Biochemist: The target is the tail assembly chaperone from Arequatrovirus.

Target sequence: MASYSLDDIRAAADAKYSSTDITVDEKTTARLLNPLRLSKEKREELQGIQDRMDSEGVDQEALLAEAIMIVVDHPVKGKALLKAVAGDLAVLAQIFNTYIEGAQVGEASASAA

Starting minibinder sequence: SSILRSLLDSVFAKAIRLFREARRIRRRRRRREEDEEEAAEAEEEEESARLLAFLYFILFRVLARRLGDAVAGRQRYLIRKYRRAMRASQ

Backbone model:
């Protein structure tokens, strides 16, 4: 039976739990990590957003930007992505929707027109 | 209608589907307790579905607030679905 290296196991996880790559410009690609690839602390931060959505005075659009910063592979790239979005909620919402759709395991063949 | 309105309707449906999927996986997992490897994979699938449903729920709430959507019933329904899913994971 063949053994597996840590690199082989990482490659299998990457294939199963896909990240979403968003090209910001020629030099910058922001990688939004599949939720199951996040550390426990990051997953808890995501869940904490729900509690804060009910807080008085919260800017809910800023919470979407915060969610992006939680799931991005690098904070600098996340900031570049958000700067390029420039507060356009339609673009931000579509990015978030695309990320969620791409993170679903086993959903590619289930799409209906 | 606007792009945001169309997205709001779509996101509501997707959140419901994923909460239901997580519940379906949980029921399958409980019936197949004897296979430890299969149970671990099902646990990951359930966790993934719950997290993604939660992310759609966040998106829905932001869109509903921005559009001034009067469909408070849909928001209350999703809140109940989310709370049920979080209790079931305990």
């Amino acid at each position: 039976m063949a053994s597996y290296s840590l690199d082989d196991i990482r490659a299998a996880a990457d294939a199963k739990y896909s990240s979403t790559d968003i090209t910001v410009d020629e030099k910058t690609t922001a990688r939004l990590l599949n939720p199951l690839r996040l550390s426990k602390e990051k997953r808890e931060e995501l869940q904490g957003i729900q509690d804060r959505m009910d807080s008085e005075g919260v800017d809910q659009e800023a919470l979407l930007a915060e969610a992006i910063m939680i799931v991005v592979d690098h904070p600098v790239k996340g900031k570049a992505l958000l700067k390029a979005v420039a507060g356009d909620l339609a673009v931000l919402a579509q990015i978030f929707n695309t990320y969620i759709e791409g993170a679903q395991v086993g959903e590619a063949s289930a799409s209906a027109a | 209608s606007s792009i945001l309105r169309s997205l709001l309707d779509s996101v509501f449906a997707k959140a419901i589907r994923l909460f239901r999927e997580a519940r379906r996986i949980r029921r399958r997992r409980r019936r197949r307790e004897e296979d430890e490897e299969e149970a671990a994979e099902a646990e990951e699938e359930e966790e993934s579905a719950r997290l993604l449903a939660f992310l759609y729920f966040i998106l829905f709430r932001v869109l509903a607030r921005r559009l001034g959507d009067a469909v408070a019933g849909r928001q209350r329904y999703l809140i109940r679905k989310y709370r049920r899913a979080m209790r079931a994971s305990q």

Structural biologist: All the structures here, and every verdict on how a change affects binding, come from computation rather than measurement.

Biochemist: What does L55->G do in the binder's second helix?

Structural biologist: Predicted affinity is much lower. The leucine lies against the target's L46, F96 and I100, and with glycine no reliable complex emerges. Glycine probably leaves that hydrophobic patch unfilled and may loosen the helix too.

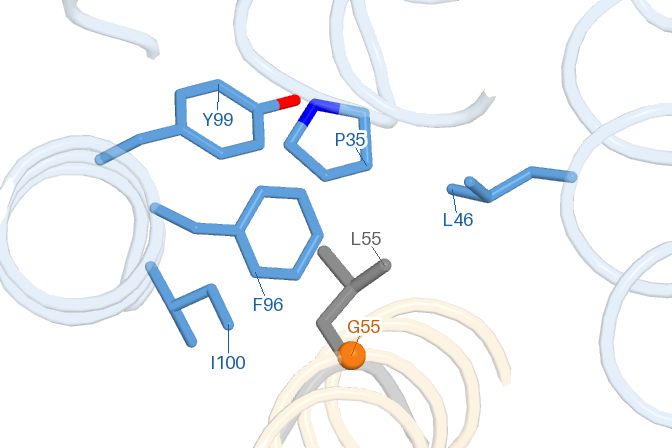
L55->G beside target L46, F96 and I100, with the old side chain gray, the new one orange and target residues blue. The close-ups each come from a single predicted structure, whose polar contacts are dashed; the discussion ignores those that don't recur across predictions.

Biochemist: And Y56->L + I58->W, further along that helix?

Structural biologist: Again, predicted affinity is far lower. Y56 originally contacts target I100, while I58 meets target I49 and M53. The variant cannot be placed with confidence. Tryptophan may be too bulky, but either change could be responsible.

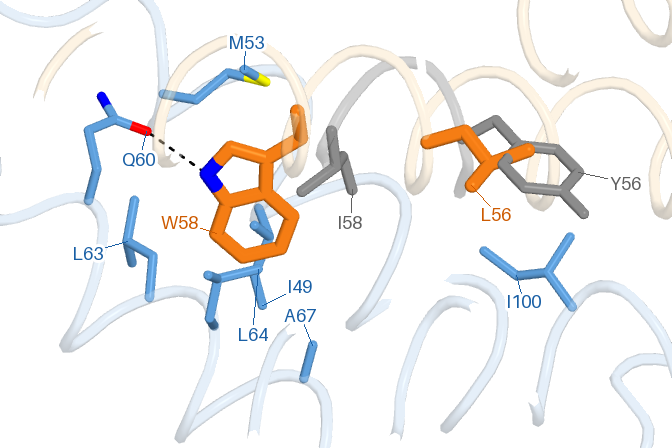
Y56->L + I58->W near target I49, M53 and I100.

Biochemist: What about R17->Q, in the first helix?

Structural biologist: It gives lower predicted affinity. The arginine only grazes target Q104, and glutamine makes no lasting contact. Elsewhere, binder E41 loses its salt bridge to target K16, while binder R83 gains one to target D54. These shifts don't clearly explain the result.

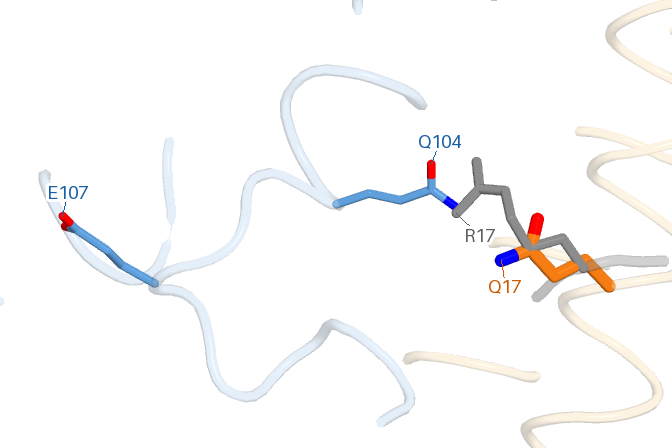
R17->Q with target Q104 and E107.

Biochemist: How does L7->A + K14->I fare in the same helix?

Structural biologist: Predicted affinity is much lower, with no dependable binding arrangement. L7 normally rests on target A93 and N97, and K14 forms a salt bridge with target E101. Losing either the leucine's bulk or the lysine's charge could contribute.

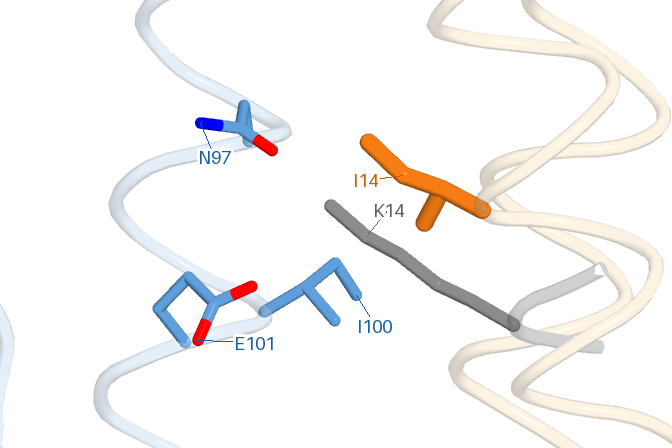
K14->I beside target N97, I100 and E101.

Biochemist: Next is F54->L + R83->K, in the second and third helices.

Structural biologist: Predicted affinity is higher, and this becomes the parent sequence. Leucine keeps the phenylalanine's contacts with target L46 and Q50 but gives up Q47. Where arginine had no steady partner, K83 touches target Q50 and pairs with the negatively charged D54. Binder L55 also reaches target Y99. Better fit, the salt bridge or both could account for the gain.

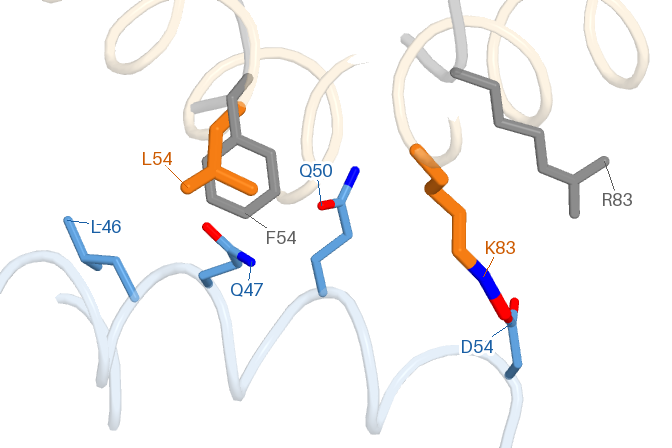
F54->L + R83->K with target L46, Q47, Q50 and D54.

Biochemist: What happens with L55->A?

Structural biologist: The parent sequence stays, because predicted affinity is far lower. Alanine still touches target F96 and I100 but loses L46 and Y99, and binder K83 loses its contacts too. Alanine suits helices well, so this result and the glycine one point to missing hydrophobic bulk.

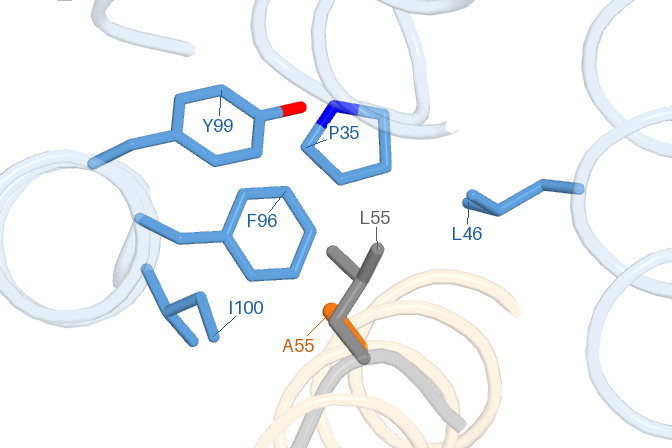
L55->A among target L46, F96, Y99 and I100.

Biochemist: And F57->Y, in the second helix?

Structural biologist: This has higher predicted affinity and is the new parent sequence. The phenylalanine only brushes target M53, whereas tyrosine settles against both Q50 and M53, although binder K83 leaves Q50. A ring with a hydroxyl plausibly suits this partly polar surface.

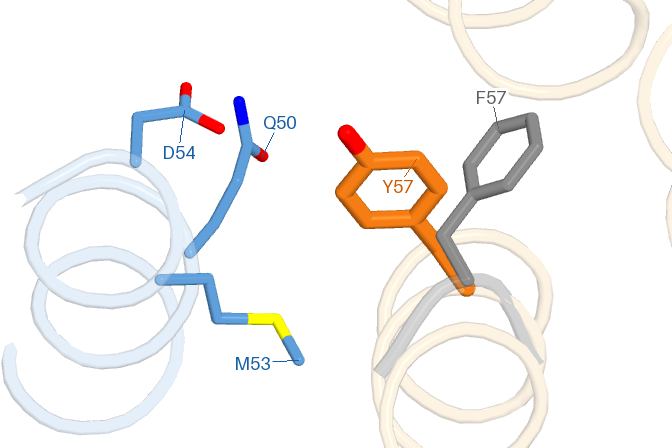
F57->Y near target Q50, M53 and D54.

Biochemist: What does Y56->F + Y82->N give, in the second and third helices?

Structural biologist: Lower predicted affinity. F56 still contacts target I100 but lacks the hydroxyl that hydrogen-bonds to target Q104. N82 preserves the hydrogen bond to target Q50 but loses the ring's packing against it. Each replacement does only part of a tyrosine's job, and either loss may matter.

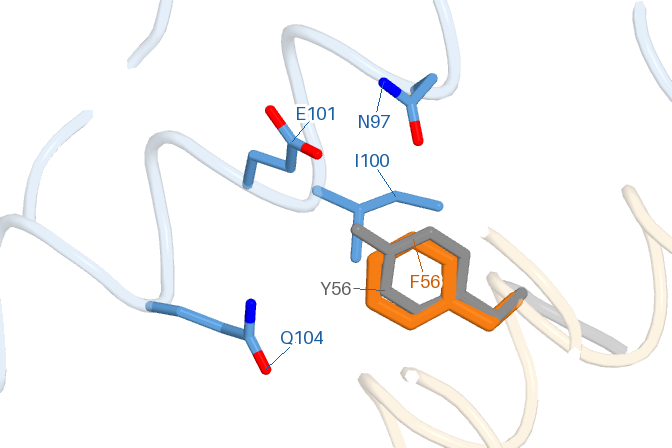
Y56->F with target I100 and Q104.

Biochemist: How about L51->Q, in the second helix?

Structural biologist: Predicted affinity is lower here too. Glutamine touches target P35 and R43 just as leucine does, though binder Y57 slips off target M53. A polar amide is probably a poorer match for the proline ring and the arginine's hydrocarbon stem.

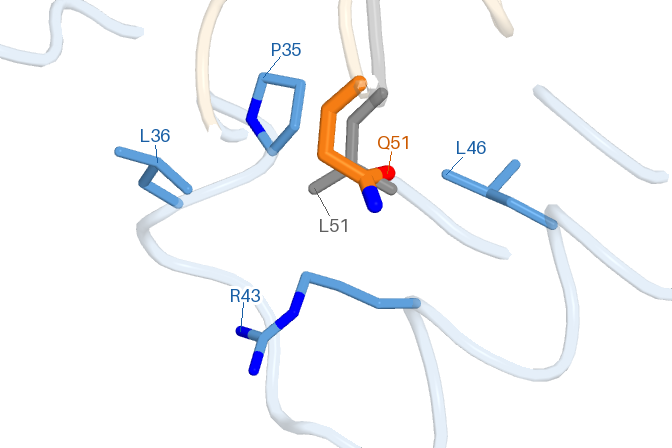
L51->Q beside target P35 and R43.

Biochemist: And E47->G + L54->I, in that same helix?

Structural biologist: Together they give much lower predicted affinity. Glycine gives up the glutamate's salt bridge to target R43 and its contact with L36, while isoleucine keeps the leucine's partners, target L46 and Q50. That makes position 47 the more obvious suspect, but isoleucine's different branching could also hurt.

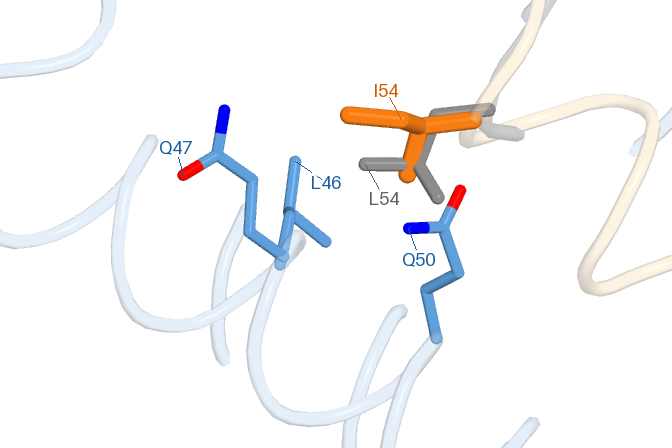
L54->I with target L46, Q47 and Q50.

Biochemist: What comes of L51->T + L55->Y?

Structural biologist: Predicted affinity is far lower. Threonine retains target P35 but loses R43. Tyrosine keeps the leucine's partners, reaches target A67 and V71, and hydrogen-bonds to the A67 backbone. Extra contacts need not mean a better fit: the ring may crowd the pocket, although the more polar residue at 51 could also be costly.

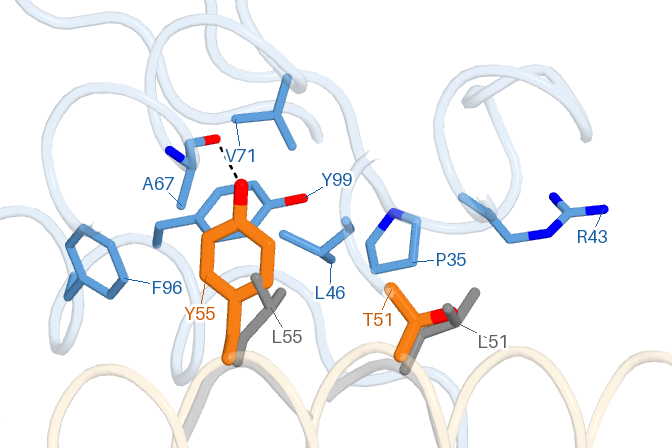
L51->T + L55->Y among target P35, R43, A67, V71 and F96.

Biochemist: What about L18->F + E45->I + L59->M + K83->R, spread over all three helices?

Structural biologist: That combination has much lower predicted affinity. F18 makes fuller contact with target Q104, but binder Y56 loses its hydrogen bond there. I45 merely skims target V105. M59 keeps target A93, F96 and N97 while losing L64 and I100, and R83 drops the salt bridge to target D54. The losses plausibly outweigh the gains, with no single change clearly to blame.

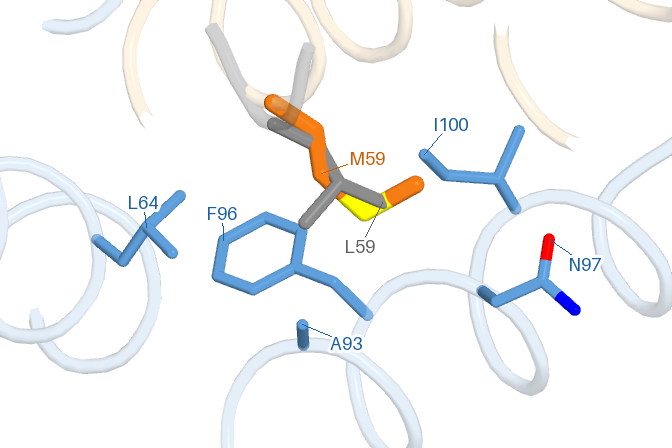
L59->M near target L64, A93, F96, N97 and I100.

Biochemist: And L52->Y + R61->P, both in the second helix?

Structural biologist: Predicted affinity is far lower, and no convincing complex forms. In the parent sequence, L52 meets target A103 and Q104, while R61 lies along target M53 and pairs with D54. Proline cannot keep that salt bridge and tends to break helices, though tyrosine's bulk may contribute.

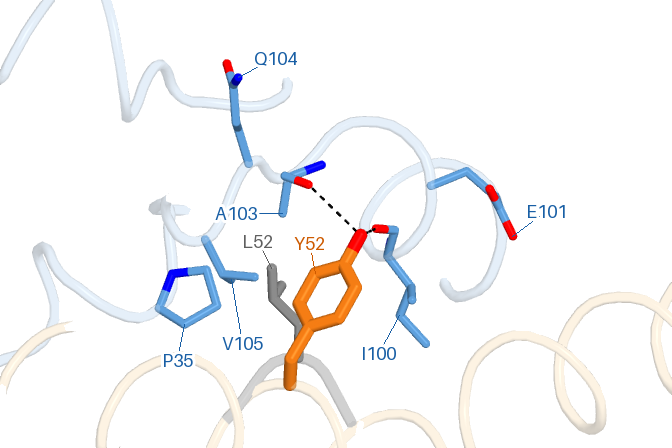
L52->Y beside target A103 and Q104.

Biochemist: How does E45->Q + Y82->F compare?

Structural biologist: Its predicted affinity is lower. Neither residue at 45 holds a steady contact with the target. F82 loses both the hydrogen bond and the packing that tyrosine makes with target Q50, which suggests the hydroxyl helps position the ring. An indirect effect from 45 remains possible.

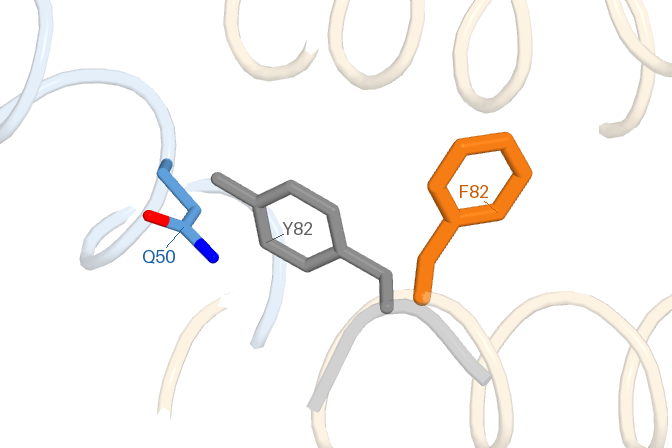
Y82->F next to target Q50.

Biochemist: What about R5->K + S10->E + K14->S in the first helix, together with V62->A in the second?

Structural biologist: Predicted affinity is higher, so all four enter the parent sequence. Position 5 stays out of contact, E10 puts a like charge near target E101, and S14 gives up the salt bridge to it, none of which explains a gain. A62 keeps target L64 but loses the valine's contacts with Q60 and E61. Nearby, binder I58 reaches target L64, binder L63 meets target A93, and binder R65 hydrogen-bonds to the backbone of target V58. Alanine may let the helix sit closer, but its effect is not isolated.

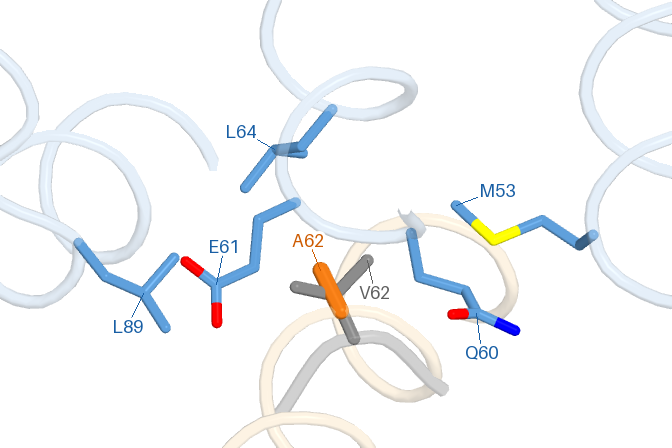
V62->A near target Q60, E61 and L64.

Biochemist: And L7->V + L54->F?

Structural biologist: Predicted affinity is much lower. The shorter valine hardly reaches target A93 and Q94, where leucine sits snugly. F54 adds target I49 and M53 to its partners, but binder L55 loses target L46, and binder E44 and Y56 lose their hydrogen bonds to target Y17 and Q104. The ring may displace its neighbours, or valine may weaken the first helix's hold.

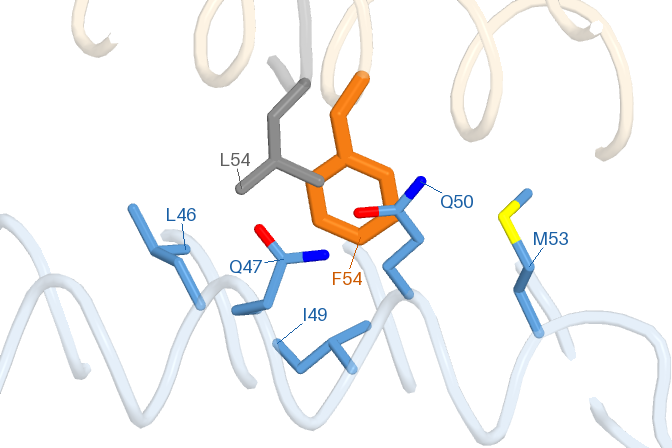
L54->F with target L46, I49, Q50 and M53.

Biochemist: Which design comes out best overall?

Structural biologist: The one carrying R5->K + S10->E + K14->S + F54->L + F57->Y + V62->A + R83->K. Its interface is confidently modelled, and its predicted affinity is far higher than that of the starting design.

Final sequence: SSILKSLLDEVFASAIRLFREARRIRRRRRRREEDEEEAAEAEEEEESARLLALLYYILFRALARRLGDAVAGRQRYLIRKYKRAMRASQ

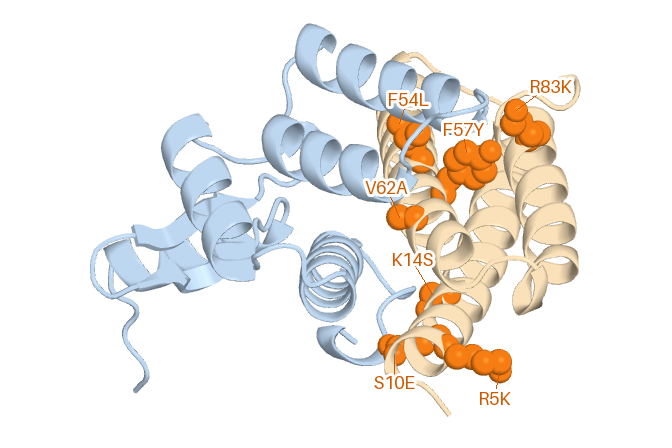
The final complex, with the target pale blue, the binder pale orange and side chains that differ from the start as orange spheres.

Biochemist: So what does this target want from a binder?

Structural biologist: The predictions favor a helix that lays medium-sized aliphatic side chains into the target's hydrophobic surface. The clearest case is binder L55, against target L46, F96, Y99 and I100. Binder L51, L52, L54, I58 and L59 surround it, L7 contributes from the first helix, and a small residue is accommodated at 62.

Around that core, they favor tyrosine at binder 57, beside target Q50, and probably at 56 and 82, where a hydroxyl can reach target Q104 or Q50. Complementary charges complete the modelled interface: binder E47 with target R43, binder R61 and K83 with target D54, and binder R66 with target E61. The salt bridge to target E101 appears dispensable.

They argue against shrinking binder 55, making 51 polar or replacing R17 with glutamine. Larger aromatics in the core and glycine or proline in the second helix also look unfavorable, although much of that evidence comes from combined changes.